A site made of β-strands poses an awkward chemical problem: backbone groups that need precisely placed hydrogen-bond partners lie among hydrophobic patches and charges of both signs. Such was the site on the sulfurtransferase TusA from Alphaproteobacteria, approached here with a nanobody. All structures and binding effects were computed, and only experiment could confirm them.

Target sequence: MNPVRYDLRGLKCPLPVMKTRRKLAAMTSGTLVLVDTSDPMAVIDMPHFCNEDGHELVATEKTEDGHRFLIRKR

Starting nanobody: EVQLVESGGGLVQAGGSLRLSCVASGITDPNRAMAWYRQPPGNERDWVATIDGEKTYYADSVKGRFTVSRDNAKNTLYLQMNSLEPEDTATYYCWDVRSLIWGQGTLVTVSS

Co-folded model of the target and the binder:
Amino acid sequence: MNPVRYDLRGLKCPLPVMKTRRKLAAMTSGTLVLVDTSDPMAVIDMPHFCNEDGHELVATEKTEDGHRFLIRKR
Amino acid sequence: EVQLVESGGGLVQAGGSLRLSCVASGITDPNRAMAWYRQPPGNERDWVATIDGEKTYYADSVKGRFTVSRDNAKNTLYLQMNSLEPEDTATYYCWDVRSLIWGQGTLVTVSS
Repeated sequence: MNPVRYDLRGLKCPLPVMKTRRKLAAMTSGTLVLVDTSDPMAVIDMPHFCNEDGHELVATEKTEDGHRFLIRKR
Repeated sequence: EVQLVESGGGLVQAGGSLRLSCVASGITDPNRAMAWYRQPPGNERDWVATIDGEKTYYADSVKGRFTVSRDNAKNTLYLQMNSLEPEDTATYYCWDVRSLIWGQGTLVTVSS
């Protein structure tokens, strides 16, 4: 009973955004995805992607391996 | 090791209010993102609210009725639930976004 998890660790720009965009496109509005990343650029790219595509970034957390983003599809 | 314990659930009449608590242990950063989820009987777990630092976010179905907050001195996350409806009946779970740890849940039953 976890949120939808999407592990994108090991991937570099632009792949985390590209794959997240594709994943969210397949979901219904209001669904949450939890995305794990390790690319240092994701902390810049993912918030910009959420703003551009109109999704809500409802959490950003540092992790041991990088950053974790909780994104609500709008 | 993060541990989360929810409390405050119970039986309440429609239109009533209830405040849930989630006491967290093993947390060193009091501003980390925490969330409330709920699982209605026979249904999947649904997101209710998130607090990240001082920012708060809500599912559309609870906006204006529910308020998430926290007391960093007590390591406690709160969910104030007002104007409760029978559709709010669910087990409510506290969730730590950083560690992915869930609490055990607290049952809220809203009767008509």

Residues are numbered sequentially along each chain, not by an antibody scheme. Each set of swaps was made on the working design, the best so far, and compared with it.

## Design 1: D52L

The binder's D52, in CDR2, lay against target A59 and hydrogen-bonded to the backbone of T60, close to the like charge of E61. Were the binder to take on D52L, the predicted result would be a large loss of binding. No reliable pose emerged. Leucine removed the charge but has no side-chain group for hydrogen bonding, which may have mattered more.

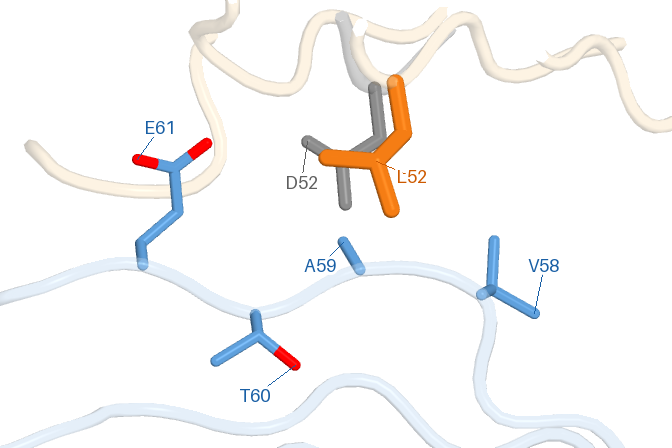
D52L beside target V58, A59, T60 and E61, with the old side chain gray, the new one orange and target residues blue. The close-ups each come from a single predicted structure, whose polar contacts are dashed; the discussion ignores those that don't recur across predictions.

## Design 2: L100F

The binder's L100, in CDR3, rested on target R68. For the L100F variant, the computed strength of binding shrank sharply. The complex could not be modelled with confidence, but the larger, rigid ring may have been hard to accommodate without disturbing the interface.

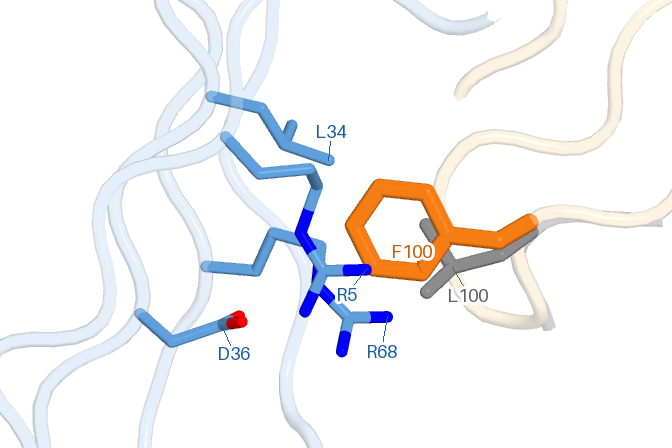
L100F overlaid on the earlier pose, near target R5, L34, D36 and R68.

## Design 3: A33S

In CDR1, the binder's A33 touched target E61 and hydrogen-bonded to it through its own backbone. For this binder, A33S helped predicted binding, and the variant became the working design. Serine kept both contacts and added a side-chain hydrogen bond to E61, while binder W47 gained contact with target V58. A hydroxyl probably suited the spot by offering the carboxylate a donor with little extra bulk.

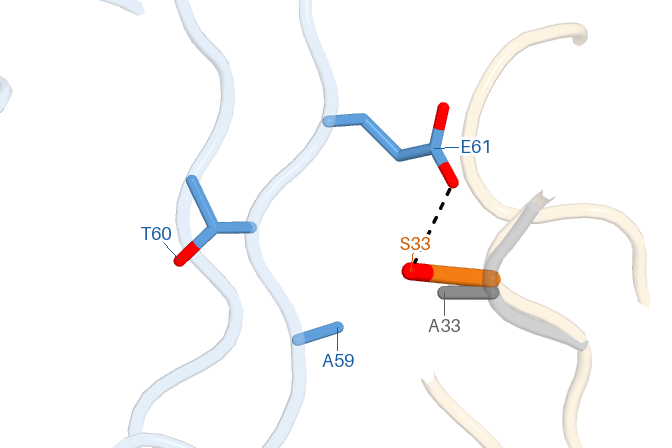
A33S beside target A59, T60 and E61.

## Design 4: S33L

S33L replaced the new serine, which bonded to target E61 through both backbone and side chain. In this model, the swap appeared to leave the binder far worse at binding the target. No dependable pose was found. Since alanine had served without a hydroxyl, leucine's size was the likelier difficulty.

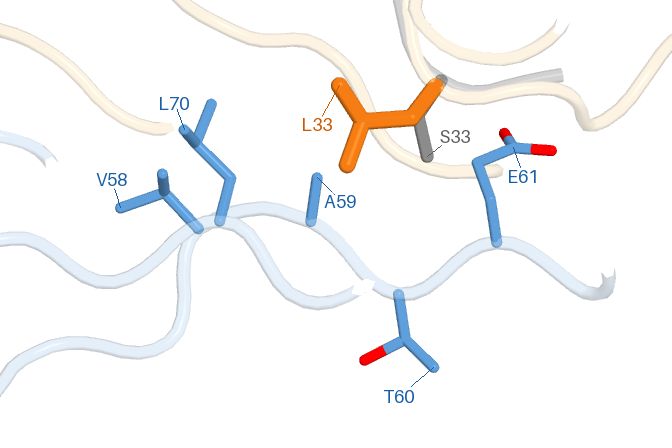
S33L overlaid on the earlier pose, near target V58 to E61 and L70.

## Design 5: D52E

D52E lengthened the binder's acidic side chain that touched target A59 and bonded to the T60 backbone. With this swap, the binder was expected to bind much less avidly. Glutamate kept both contacts and no longer lay close to E61, so the contacts did not explain the loss.

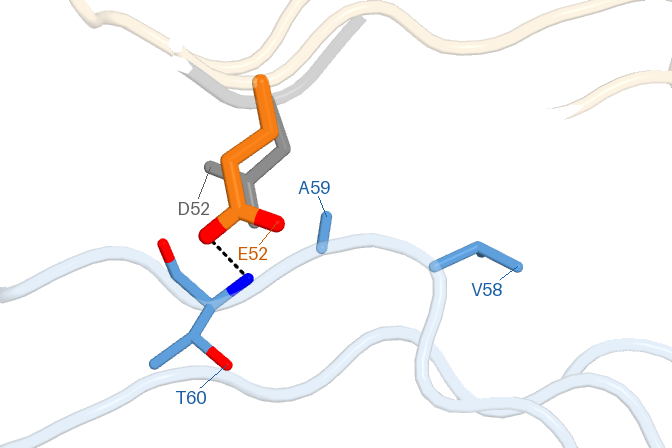
D52E beside target V58, A59 and T60.

## Design 6: S33A/D52Q/R98K

These swaps altered three binder residues around target E61: S33 bonded to it, D52 lay near it, and R98 in CDR3 formed a salt bridge with it, besides hydrogen bonds to the K62 backbone and R68. Were the binder to take on S33A/D52Q/R98K, the modelled result would be an improvement in binding. All three were carried into the working design.

Q52 kept the bond to the T60 backbone but left A59. K98 lost the salt bridge, yet still touched E61 and bonded to K62 and R68. The serine's extra bond and the W47 contact with target V58 disappeared. Removing a negative charge near E61 could have outweighed these losses, although no single swap could be credited.

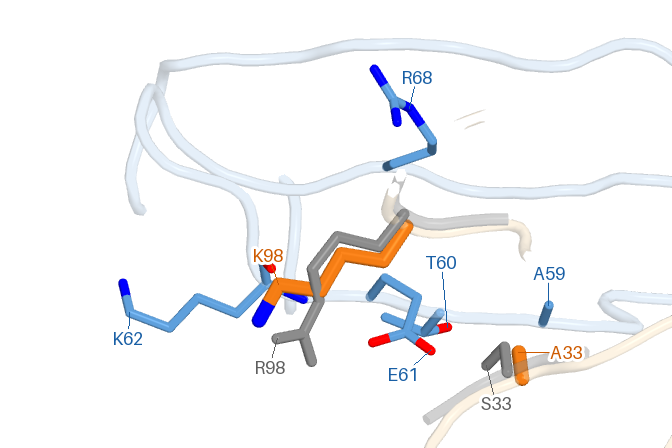
R98K and S33A with target A59 to K62 and R68.

## Design 7: Q52E

The binder's Q52 hydrogen-bonded to the backbone of target T60. For the Q52E variant, the predicted strength of binding fell steeply, and no credible pose remained. Glutamate has nearly the shape of glutamine, but carries a charge and cannot ordinarily donate a hydrogen bond. The comparison suggested that, at this length, the site preferred a neutral amide.

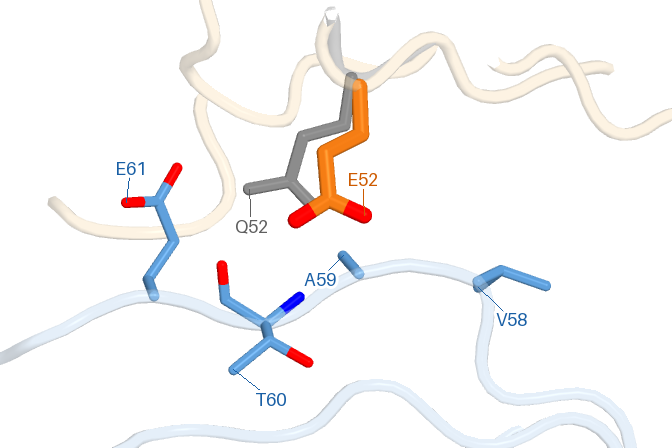
Q52E overlaid on the earlier pose, near target V58 to E61.

## Design 8: A33L/Y57T/S99P

The binder's A33 met target E61, its CDR2 residue Y57 lay across E56 and V58, and S99 in CDR3 grazed R68. For this binder, A33L/Y57T/S99P greatly hindered computed binding. The pose was uncertain. Leucine at 33 had already been costly alone, so the result said little about losing the tyrosine ring or constraining CDR3 with proline.

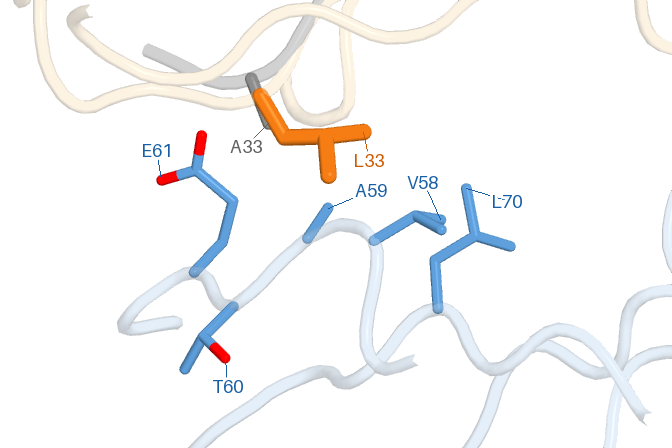
A33L overlaid on the earlier pose, near target V58 to E61 and L70.

## Design 9: P30A

The binder's P30, in CDR1, had no lasting contact with the target. In this model, P30A appeared to leave the binder no better or worse at binding, and proline was retained. Alanine made no lasting contact either, and the loop apparently did not depend on proline's rigidity.

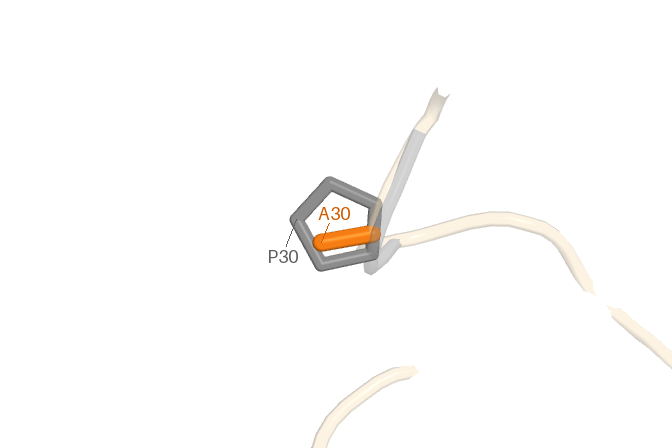
P30A, with no target residue near enough to be drawn.

## Design 10: T50Y/Q52N/Y57W

All three swaps fell in the binder's CDR2, where T50 touched target V58, Q52 bonded to the T60 backbone and Y57 covered E56 and V58. With T50Y/Q52N/Y57W, the binder was predicted to bind far less avidly. No trustworthy pose was obtained. Two enlarged residues may have crowded V58, or the shorter amide may have missed T60.

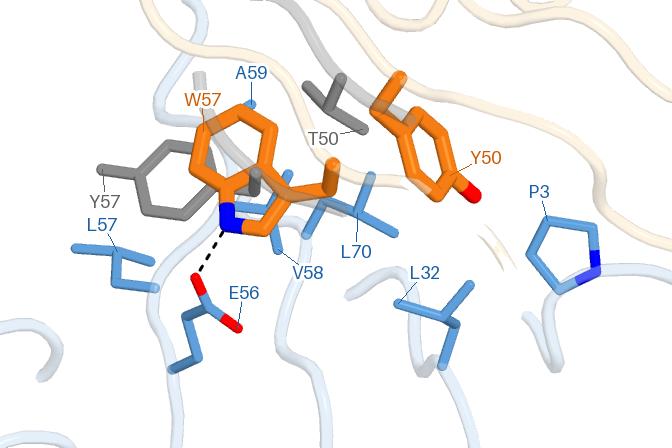
T50Y and Y57W with target P3, L32, E56 to A59 and L70.

## Design 11: A33R

A33R put a long, positive side chain where the binder's alanine sat against target E61. Were the binder to take on this swap, the expected result would be a heavy loss of binding. The model settled on no convincing pose. A salt bridge was conceivable, but arginine, like leucine, probably needed more room than this backbone contact allowed.

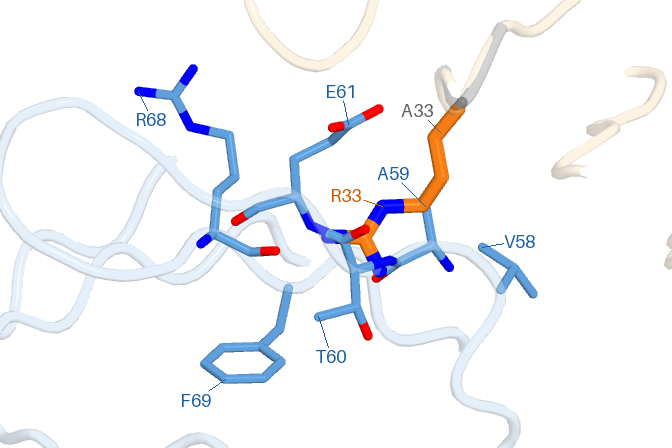
A33R overlaid on the earlier pose, near target V58 to E61, R68 and F69.

## Design 12: W95I/K98Y/L100Q

In the binder's CDR3, W95 lay against target P3, L34 and L70, K98 engaged E61, K62 and R68, and L100 leaned on R68. For the W95I/K98Y/L100Q variant, the modelled strength of binding dropped greatly. Its placement was unreliable. Less cover for the hydrophobic patch and the loss of a positive charge near E61 were both plausible causes, but could not be separated.

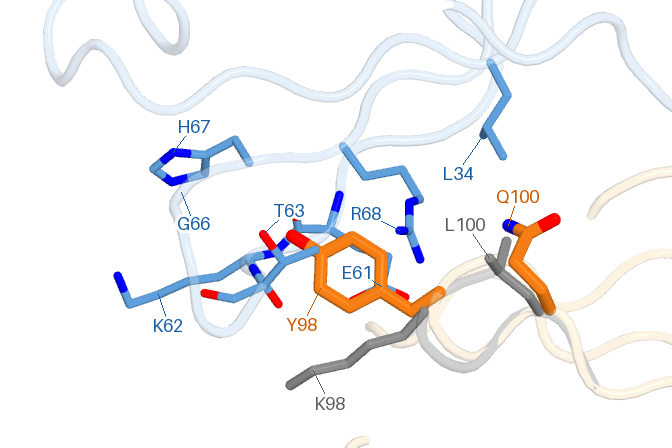
K98Y and L100Q overlaid on the earlier pose, near target L34, E61 to T63 and G66 to R68.

## Design 13: R32Y/Y57N/L100F

The binder's R32, in CDR1, only brushed target E61, while Y57 touched E56 and V58, and L100 touched R68. For this binder, R32Y/Y57N/L100F hindered predicted binding.

Y32 remained peripheral, N57 touched only V58, and F100 moved to target P3, R5 and L34. Binder V97 gained L34, but W95 lost it, A33 no longer pressed on E61, and the salt bridge from binder D60 to target R72 broke. The new contacts seemed to come at the expense of established ones.

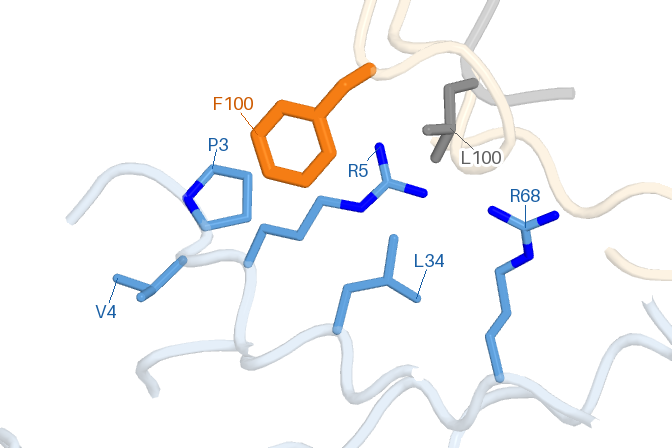
L100F with target P3, V4, R5, L34 and R68.

## Design 14: N31Y/T50L/Y57W

The binder's N31, in CDR1, scarcely reached target E61, while T50 and Y57 shared V58 and Y57 also met E56. In this model, N31Y/T50L/Y57W appeared to leave the binder much worse at binding.

Y31 stayed marginal, L50 reached target V58 and L70, and W57 kept only V58. Binder Q52 gained target A59, but W95 lost L70 and V97 lost A59 and E61. Extra bulk in CDR2 may have shifted CDR3 out of position.

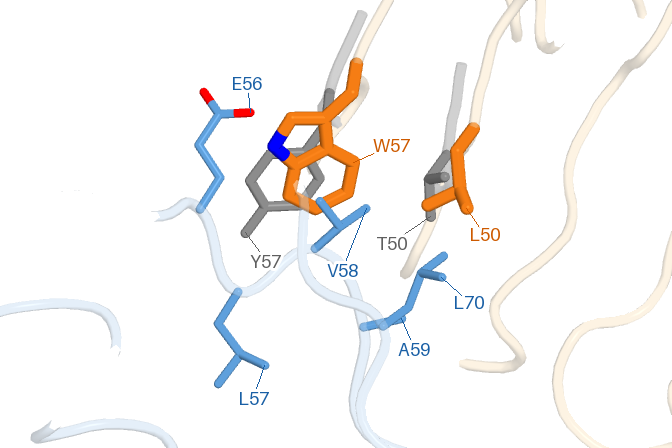
Y57W and T50L with target E56 to A59 and L70.

## Design 15: T50N

T50N replaced the binder's β-branched threonine, which touched target V58, with a small amide. With this swap, the binder was expected to bind more avidly, and it became the working design. N50 still touched V58, and binder W95 lost contact with target L70, so the contacts offered no clear reason for the gain.

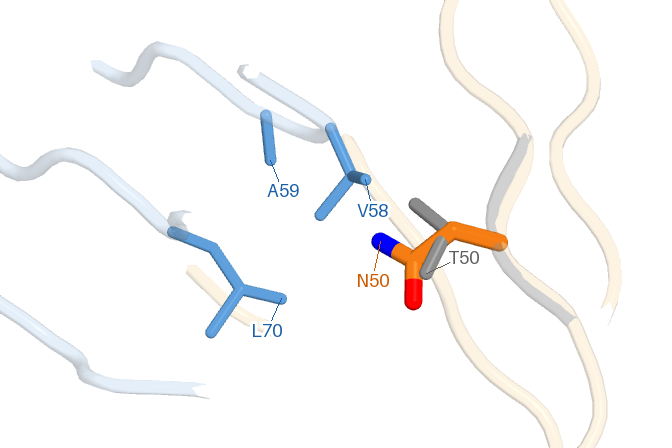
T50N beside target V58, A59 and L70.

## Design 16: Y57E/A59V/S99Y

The binder's Y57 now bonded to the backbone of target L57 as well as touching E56 and V58. Binder A59 and S99 made only glancing contact with target R72 and R68, respectively. Were the binder to take on Y57E/A59V/S99Y, the computed result would be a large loss of binding. No secure pose was found. Replacing the ring with an acid beside E56 was one possible cause.

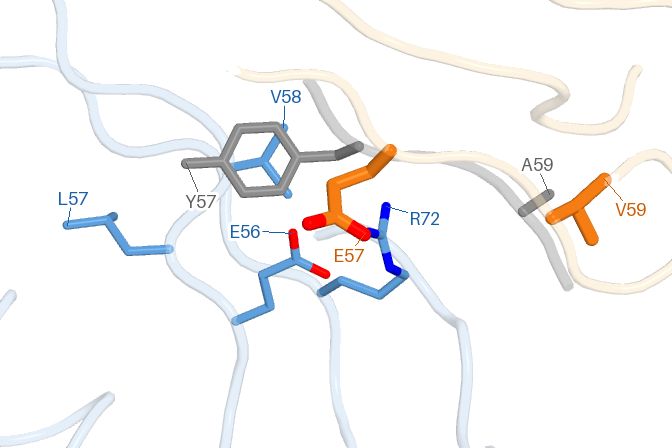
Y57E and A59V with target E56, L57, V58 and R72.

## Design 17: N31D/Y57N/L100F

These swaps changed the binder's N31 at the fringe of target E61, Y57 along E56 to V58, and L100 on R68. For the N31D/Y57N/L100F variant, the predicted strength of binding shrank markedly.

D31 hardly touched E61, N57 traded the tyrosine's contacts for a hydrogen bond to E56, and F100 again lay on P3, R5 and L34. Binder R45 and K55 gained bonds to target N2 and the L57 backbone, and W95 regained L70. However, V97 left target A59 and the D60 salt bridge with R72 broke again, suggesting a less favorable seating.

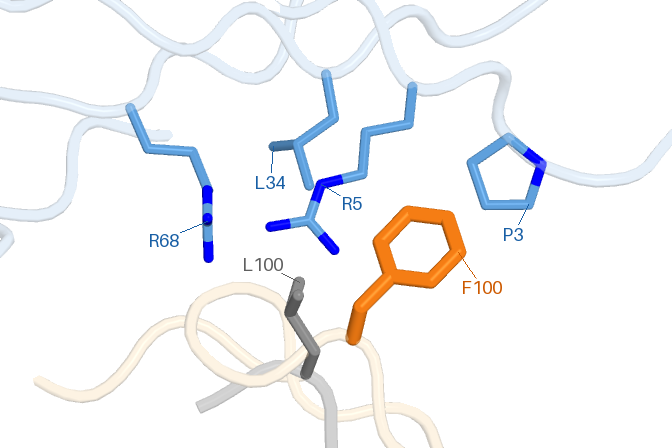
L100F with target P3, R5, L34 and R68.

## Design 18: L100G

L100G removed the binder side chain that rested on target R68. For this binder, the swap was roughly neutral for predicted binding, and leucine was kept. Glycine only skimmed R5 and R68, while binder W95 and W102 gained contact with target L70 and P3, respectively. The leucine contact thus seemed dispensable, or readily compensated.

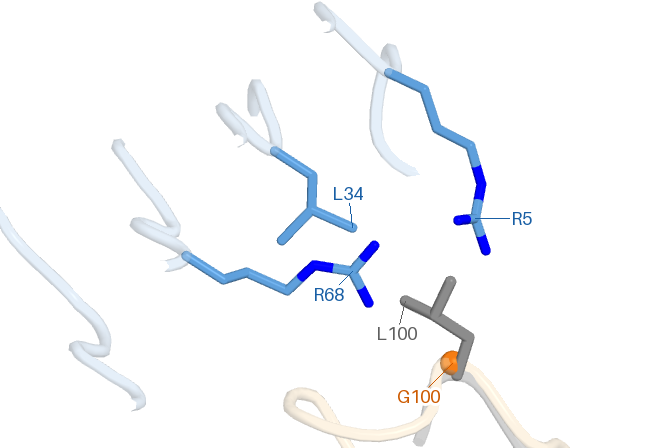
L100G near target R5, L34 and R68.

## What the site favored

The best was design 15, which differed from the start by T50N/D52Q/R98K. It had a confidently modelled interface and far better predicted binding than the starting nanobody.

Final sequence: EVQLVESGGGLVQAGGSLRLSCVASGITDPNRAMAWYRQPPGNERDWVANIQGEKTYYADSVKGRFTVSRDNAKNTLYLQMNSLEPEDTATYYCWDVKSLIWGQGTLVTVSS

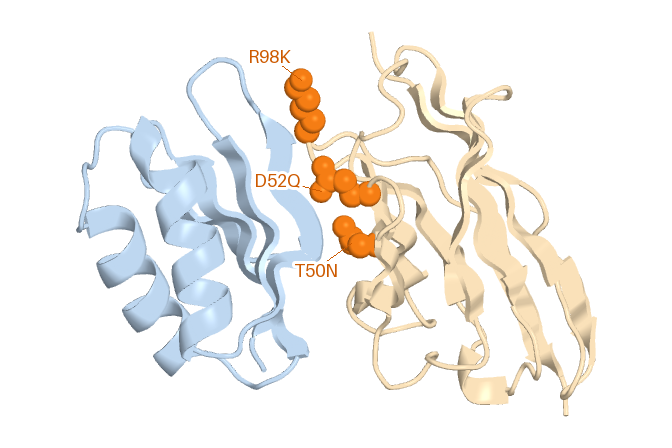
The final complex, with the target pale blue, the binder pale orange and side chains that differ from the start as orange spheres.

The predictions favored a close fit along the target's strand from E56 to K62. Binder position 33 needed a small residue, alanine or serine, with its backbone bonded to target E61. Position 52 did best with glutamine bonded to the T60 backbone, and position 50 with asparagine against V58. Every design that replaced Y57 fared worse, though always with other swaps present.

In CDR3, the best design placed W95 on target P3 and L34, bonded the backbones of V97 and K98 to R68, and reached the K62 backbone with the lysine. In the framework, W47 lay on target L32 and R72, and D60 formed a salt bridge with R72. Of these positions, 95 and 98 were varied only in combination, and the others not at all. Binder positions 30 and 100 tolerated smaller residues.

The predictions argued against leucine or arginine at 33, leucine or glutamate at 52, phenylalanine at 100 and, less certainly, added bulk around target V58. Overall, they favored modestly sized polar side chains along the strand, with the existing aromatic contacts preserved.